The residue that gives this site its character is a tyrosine, exposed on a loop of a glutaredoxin from Eubacteriales and touched by all three binding loops of the nanobody described here. Glutaredoxins are small enzymes that use cysteine chemistry to reduce disulfide bonds.

Target, glutaredoxin: MKSFKMFYMKGCPYCRTALRVLDELKETQEKYSSVEIELIEENEQPEIAGQYDYYHVPTVYVDERKVFETQPGDSEKVIRENLIRAFDLALD

Starting nanobody: QVQLQESGGGLVQAGGSLRLSCAASGNTFSFSSMGWYRQAPGKEREFVAAINRNGRTKYADSVKGRFTISRDNAKNTVYLQMNSLKPEDTAVYYCASLSAYYWGQGTQVTVSS

That tyrosine is the target's Tyr55. In the starting complex the nanobody's Ser33, Ala50, Asn52, Lys58 and Leu98 all pack against it. Around it lie the target's acidic Glu42 and Asp53, reached by the binder's Arg53 and Arg56, and the greasy Met9 and Pro46. The binder's Tyr101 reaches further, to Cys12, Tyr14, His56 and Pro72. Binder residues are numbered sequentially along the chain. Structures and outcomes alike are computed: a model predicts each interface and judges it, and nothing has been measured.

The first mutant combines S33M in CDR1 with S99K in CDR3. It ranks far lower than the starting design, which stays the working design. Ser33 had packed on Tyr55 and hydrogen-bonded to its backbone, while Ser99 had packed on Met9 and hydrogen-bonded to Glu42. With both changes the model cannot place either side chain with confidence. The bulk of methionine where a small serine sat may be part of the problem, but the pair can't be separated.

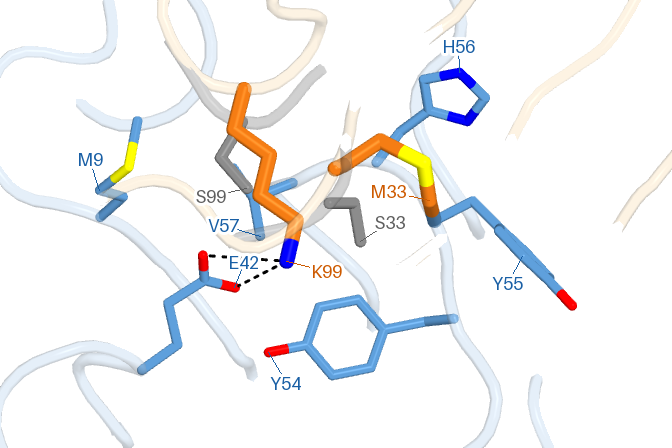
Close-up of S33M and S99K near the target's Met9, Glu42, Tyr55 and His56, with the old side chains in gray, the new ones in orange and the target's residues in blue. Each close-up shows one of several predicted models, with close polar atoms joined by dashes; a bond that most other predictions lack is treated as absent in the text.

The next mutant carries a single CDR1 change, F31Y. It is predicted to be harmless, ranking level with the working design, and it is not carried forward. Phe31 packs on the target's Pro46, and Tyr31 does the same. Both are aromatic rings of similar size, which probably explains the tie.

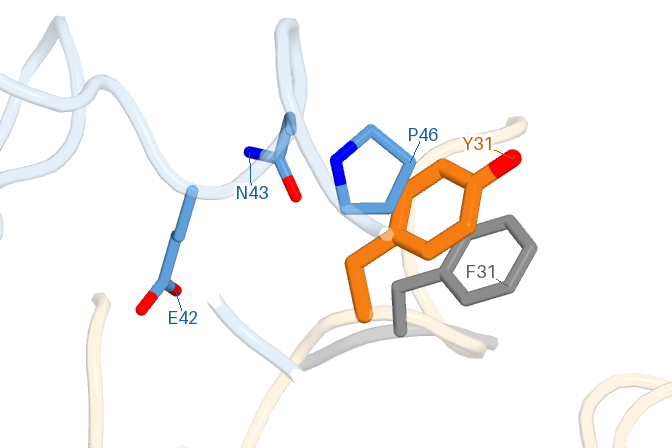
Close-up of F31Y beside the target's Glu42, Asn43 and Pro46.

Two neighboring CDR1 changes, F29S and S30Y, come next. Together they are predicted to be helpful, and both enter the working design. Neither original residue had a steady contact with the target. Now the backbone of Ser29 hydrogen-bonds to Asn43, Tyr30 packs on Met9, and the binder's Ser32 gains a hydrogen bond to Glu42, while Phe31 lets go of Pro46. An aromatic ring against methionine is a plausible source of the gain, though the two changes arrived together.

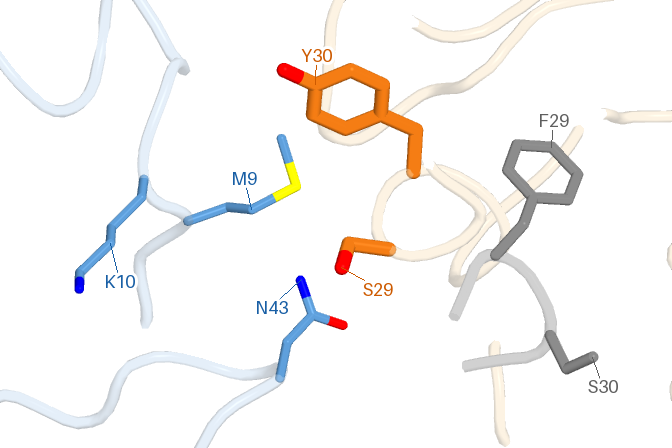
Close-up of F29S and S30Y by the target's Met9, Lys10 and Asn43, with the old binder laid onto the new pose.

In CDR3, S99A is then paired with Y101L. The mutant ranks lower, and the working design stands. Ala99 still packs on Met9 but loses the hydrogen bond to Glu42. Leu101 keeps Tyr14 and Pro72 but gives up Cys12, His56 and the hydrogen bond to the backbone of Val57. Both changes remove polar groups, so the lost hydrogen bonds are a likely cause, with no way to divide the blame.

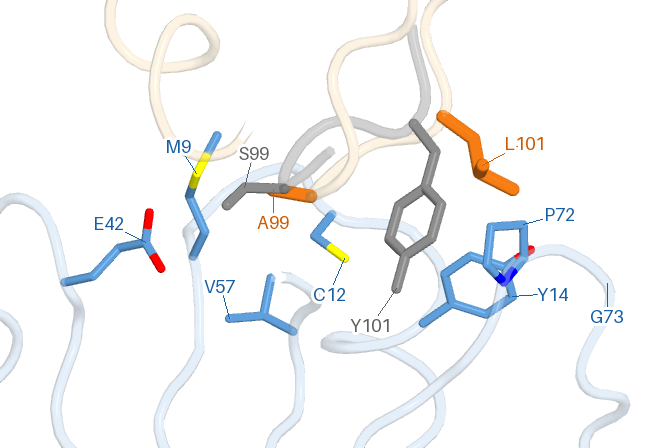
Close-up of S99A and Y101L among the target's Met9, Tyr14, Glu42, Val57 and Pro72.

Y30S, which restores the original serine in CDR1, is combined with Y101G in CDR3. This is computed to be unfavorable, and neither change is kept. Ser30 makes only slight contact with Met9 and Asn43, where Tyr30 had packed firmly on Met9. Gly101 has no steady contact at all. Two aromatic side chains are gone, and the modelled interaction probably weakens for want of that surface.

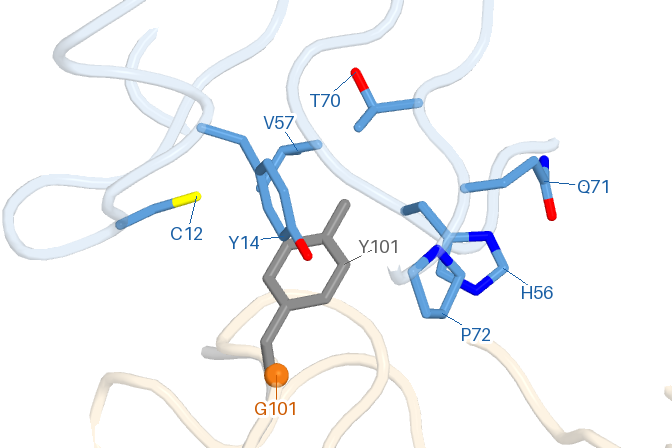
Close-up of Y101G near the target's Cys12, Tyr14, His56, Val57 and Pro72.

Next, R53A in CDR2 joins S99F in CDR3. The modelled interaction gets much weaker, and the working design is unchanged. Arg53 had formed a salt bridge with Glu42, hydrogen-bonded to that residue's backbone and packed on Ala49; Ser99 had its own hydrogen bond to Glu42. The model finds no trustworthy position for either replacement. Alanine and phenylalanine both leave the acidic Glu42 without a polar partner at these positions, which may be why.

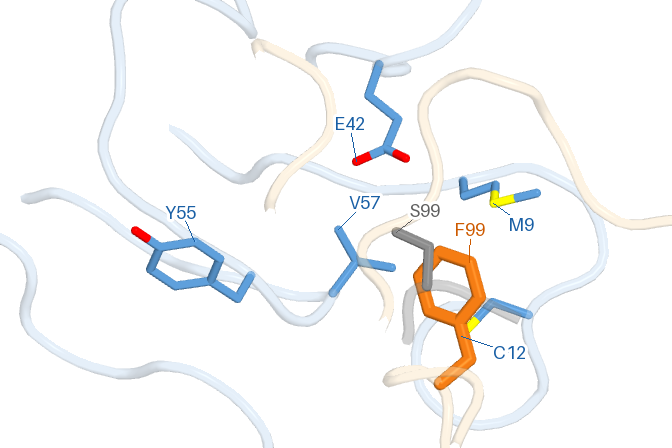
Close-up of S99F near the target's Met9, Glu42, Tyr55 and Val57.

N54G is a lone change in CDR2. It is predicted to be helpful and joins the working design. Asn54 had hydrogen-bonded to the backbones of Gly50 and Tyr52; Gly54 only grazes Gly50, and the binder's Asn52 loses its hydrogen bond to Asp53. Meanwhile Arg53 swaps its packing on Ala49 for Pro46 and gains a hydrogen bond to Asn43. Perhaps the smaller residue lets its arginine neighbor settle better, but the contacts alone don't settle the matter.

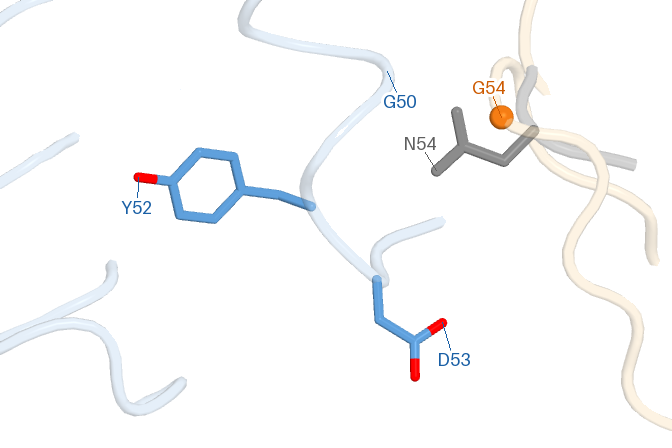
Close-up of N54G beside the target's Gly50, Tyr52 and Asp53.

R53N in CDR2 is then made together with L98Q in CDR3. The mutant ranks lower and is set aside. Arg53 had held Glu42 by a salt bridge, Asn43 by a hydrogen bond and Pro46 by packing; Asn53 manages only faint contacts with Glu42, Ala49, Gly50 and Tyr54. Gln98 keeps His56 but loses Tyr55. Asparagine is shorter and uncharged, so the missing salt bridge probably counts, alongside whatever the glutamine costs.

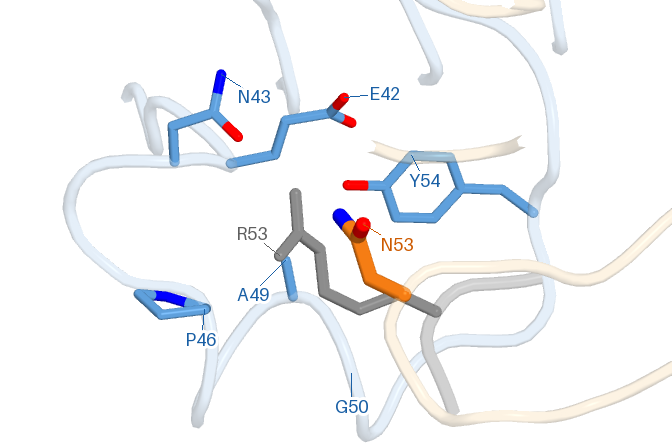
Close-up of R53N near the target's Glu42, Asn43, Pro46 and Gly50.

K58V in CDR2 comes with Y101L in CDR3. The pair is predicted to be very harmful, and the working design holds. Val58 packs on Tyr55 just as Lys58 did. Leu101 retains Tyr14 and Pro72 but drops Cys12, His56, Val57 and the hydrogen bond to Val57's backbone. The visible losses are mostly at 101, where leucine is nonpolar, but lysine's lost charge could also matter.

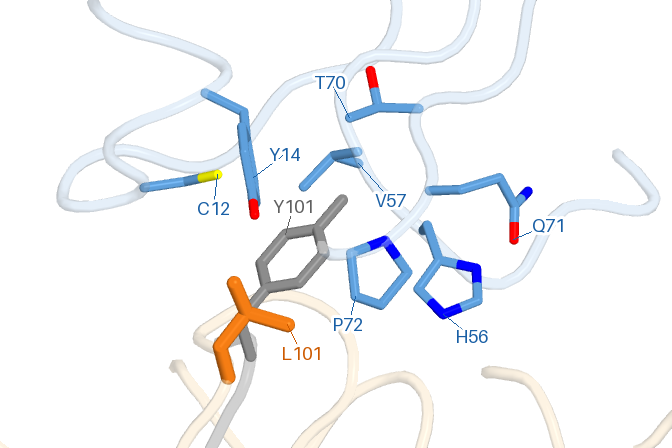
Close-up of Y101L by the target's Cys12, Tyr14, His56, Val57 and Pro72.

Two adjacent CDR2 changes follow, R56K and T57V. They make no real difference to the predicted ranking and are not adopted. Like Arg56, Lys56 packs on Asp53 and keeps its backbone hydrogen bond to Tyr55; it also forms a salt bridge with Asp53. Residue 57 touches Tyr55 only lightly either way. Keeping a positive charge opposite Asp53 plausibly accounts for the even result.

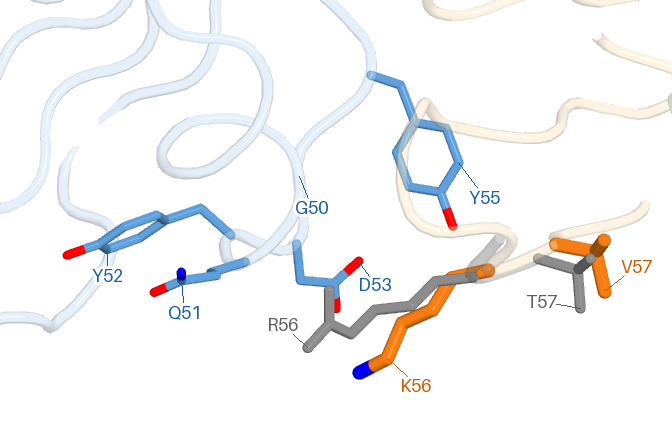
Close-up of R56K and T57V near the target's Gly50, Asp53 and Tyr55.

S33K in CDR1 is paired with Y101N in CDR3. This mutant ranks far lower, so nothing is carried forward. Ser33's packing and hydrogen bond at Tyr55, and Tyr101's broad contact from Cys12 to Pro72, give way to side chains the model cannot place confidently. A long, charged lysine is a poor stand-in for a small serine, and asparagine has no ring to offer, but either change could be the main cause.

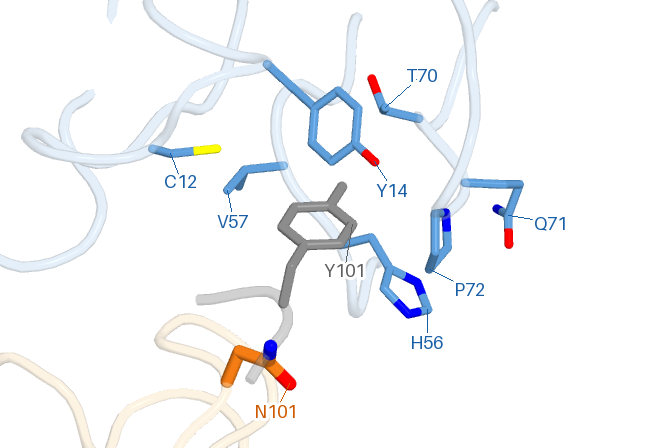
Close-up of Y101N near the target's Cys12, Tyr14, His56, Val57 and Pro72.

S33G is then combined with L98Q. The two are computed to be strongly unfavorable, and the working design remains. Gly33 just brushes Tyr55 and has no side chain to hydrogen-bond to its backbone. Gln98 packs on Met9 and His56 but no longer on Tyr55. New hydrogen bonds from Asn52 to Asp53 and from Ser99 to Val57's backbone don't compensate. Weaker contact with Tyr55 from both positions is the likely thread.

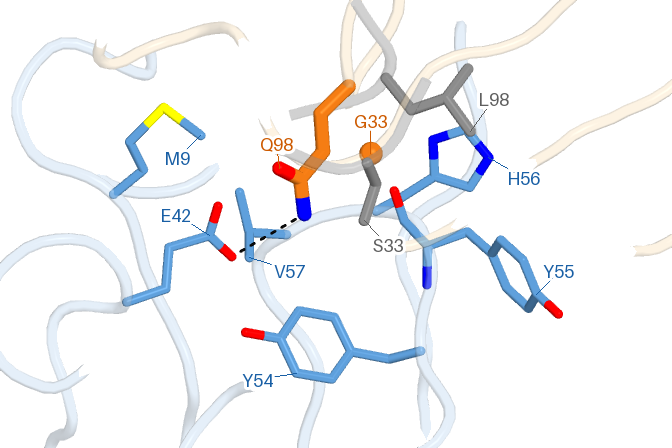
Close-up of S33G and L98Q around the target's Met9, Tyr55 and His56.

R56K returns, this time with S99H in CDR3. The mutant is predicted to be harmful and is dropped. Lys56 still packs on Asp53 but loses the backbone hydrogen bond to Tyr55. His99 keeps the hydrogen bond to Glu42, adds one to Tyr55's backbone, and packs on more residues than Ser99 did. The contacts therefore don't explain the drop.

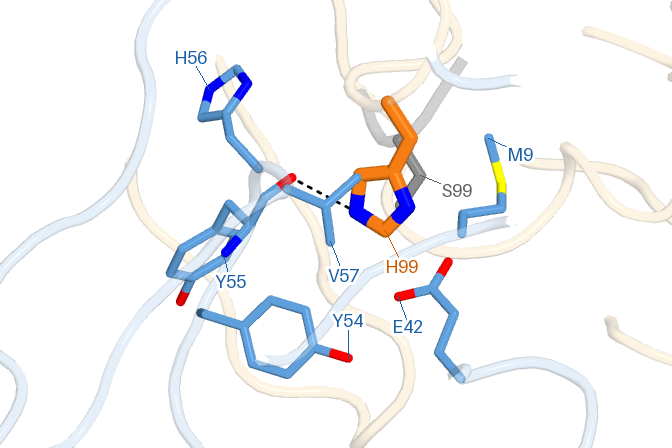
Close-up of S99H among the target's Met9, Glu42, Tyr55, His56 and Val57.

G55D in CDR2 is made along with S99R in CDR3. The modelled interaction gets stronger, and both changes are kept. Neither Gly55 nor Asp55 has a steady contact. Arg99, however, packs on Met9 and Val57, hydrogen-bonds to Tyr55's backbone and forms a salt bridge with Glu42, where Ser99 had only a hydrogen bond. Opposite charges probably help here, although Asp55's share is unknown.

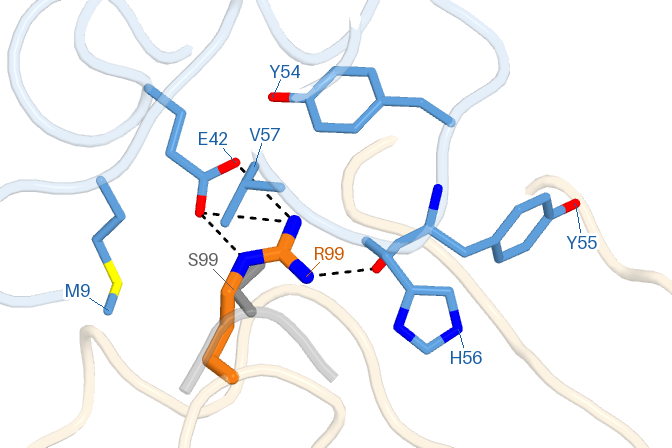
Close-up of S99R near the target's Met9, Glu42, Tyr55 and Val57.

R53N is tried again, now with Y101V. It ranks far lower, and the working design is untouched. Arg53 had gripped Glu42 through a salt bridge and hydrogen-bonded to Asn43, with packing from Glu42 to Gly50; Asn53 has just a hydrogen bond to Tyr54. Tyr101, already reduced to packing on Tyr14 and Pro72, becomes a valine with no steady contact. Losing arginine's charge beside Glu42 is a reasonable suspect, but not an isolated one.

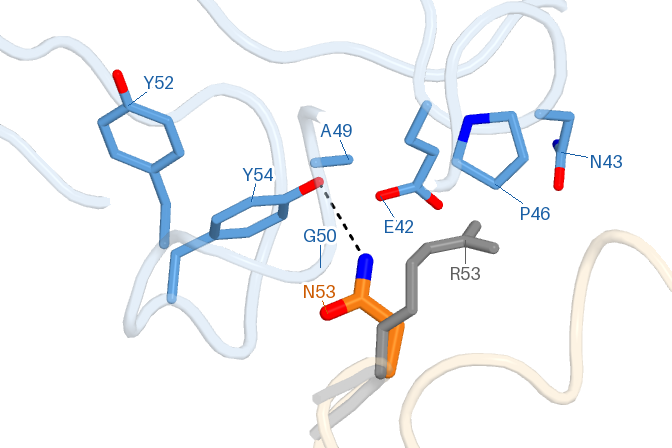
Close-up of R53N near the target's Glu42, Asn43, Pro46, Gly50 and Tyr54.

Two neighboring CDR3 changes, A100G and Y101G, are made together. The mutant ranks higher and becomes the working design. Ala100 had no steady contact, and neither glycine has one; Tyr101's packing on Tyr14 and Pro72 disappears. No contact accounts for the improvement. Y101G had ranked lower beside Y30S, when Tyr101 still had its wider set of contacts, so its effect may depend on the surrounding design.

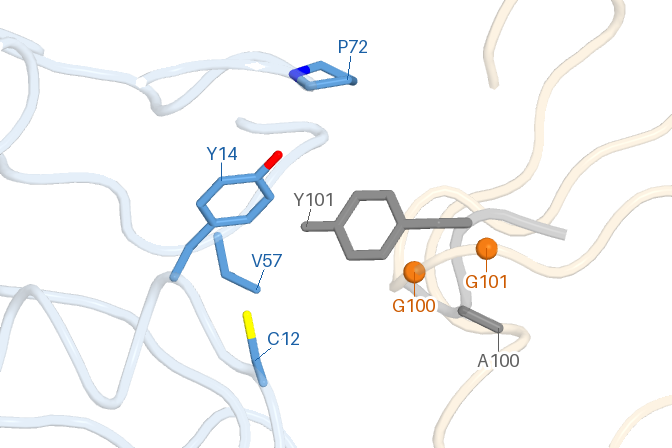
Close-up of A100G and Y101G near the target's Cys12, Tyr14, Val57 and Pro72.

L98Y is a single change in CDR3. It is predicted to be harmful, and Leu98 stays. Tyr98 packs on Tyr55 and His56, as the leucine did, but two hydrogen bonds to Glu42 vanish elsewhere, one from Ser32 and one from Arg53 to the backbone. The larger ring may disturb its surroundings, though that is only an inference.

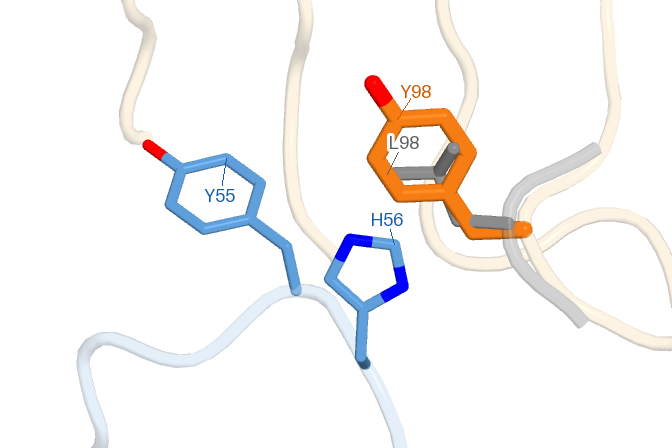
Close-up of L98Y with the target's Tyr55 and His56.

The best design overall is therefore the one carrying F29S, S30Y, N54G, G55D, S99R, A100G and Y101G, and it is predicted to bind far better than the starting nanobody.

Final nanobody: QVQLQESGGGLVQAGGSLRLSCAASGNTSYFSSMGWYRQAPGKEREFVAAINRGDRTKYADSVKGRFTISRDNAKNTVYLQMNSLKPEDTAVYYCASLRGGYWGQGTQVTVSS

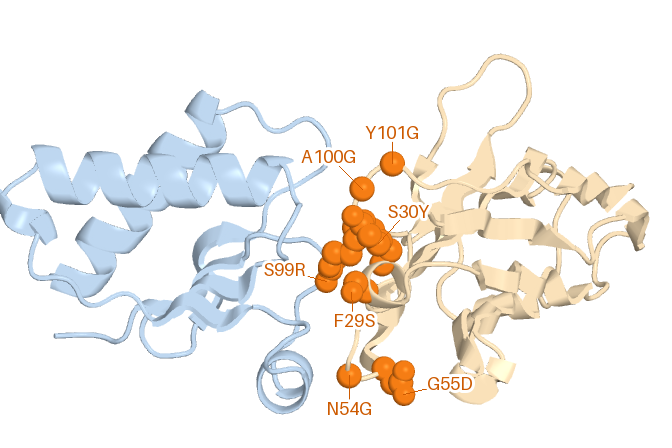
The whole final complex, with the target in pale blue, the binder in pale orange and the side chains that differ from the start as orange spheres.

What this target wants, as far as the predictions go, is positive charge at Glu42 and a close fit around Tyr55. They favor arginine at 53, where alanine and asparagine both ranked lower, always in company with another change. They also favor arginine at 99, though it arrived with G55D; alanine, phenylalanine, histidine and lysine there all sat in lower-ranking pairs. At 33 they favor a small side chain that can hydrogen-bond, since methionine, lysine and glycine each belonged to a pair that fell far. Leucine suits 98: tyrosine alone ranked lower, as did both pairs with glutamine. A positive charge at 56 faces Asp53, and lysine there was neutral in one pair. Tyrosine at 30 gives Met9 an aromatic partner, and glycine at 54 is favored on its own evidence. Position 101 calls for caution: leucine, asparagine and valine appeared only in losing pairs, while glycine lost in one setting and won in another. The predictions advise against crowding position 33, giving up the charge at 53, or judging a change by its number of contacts alone.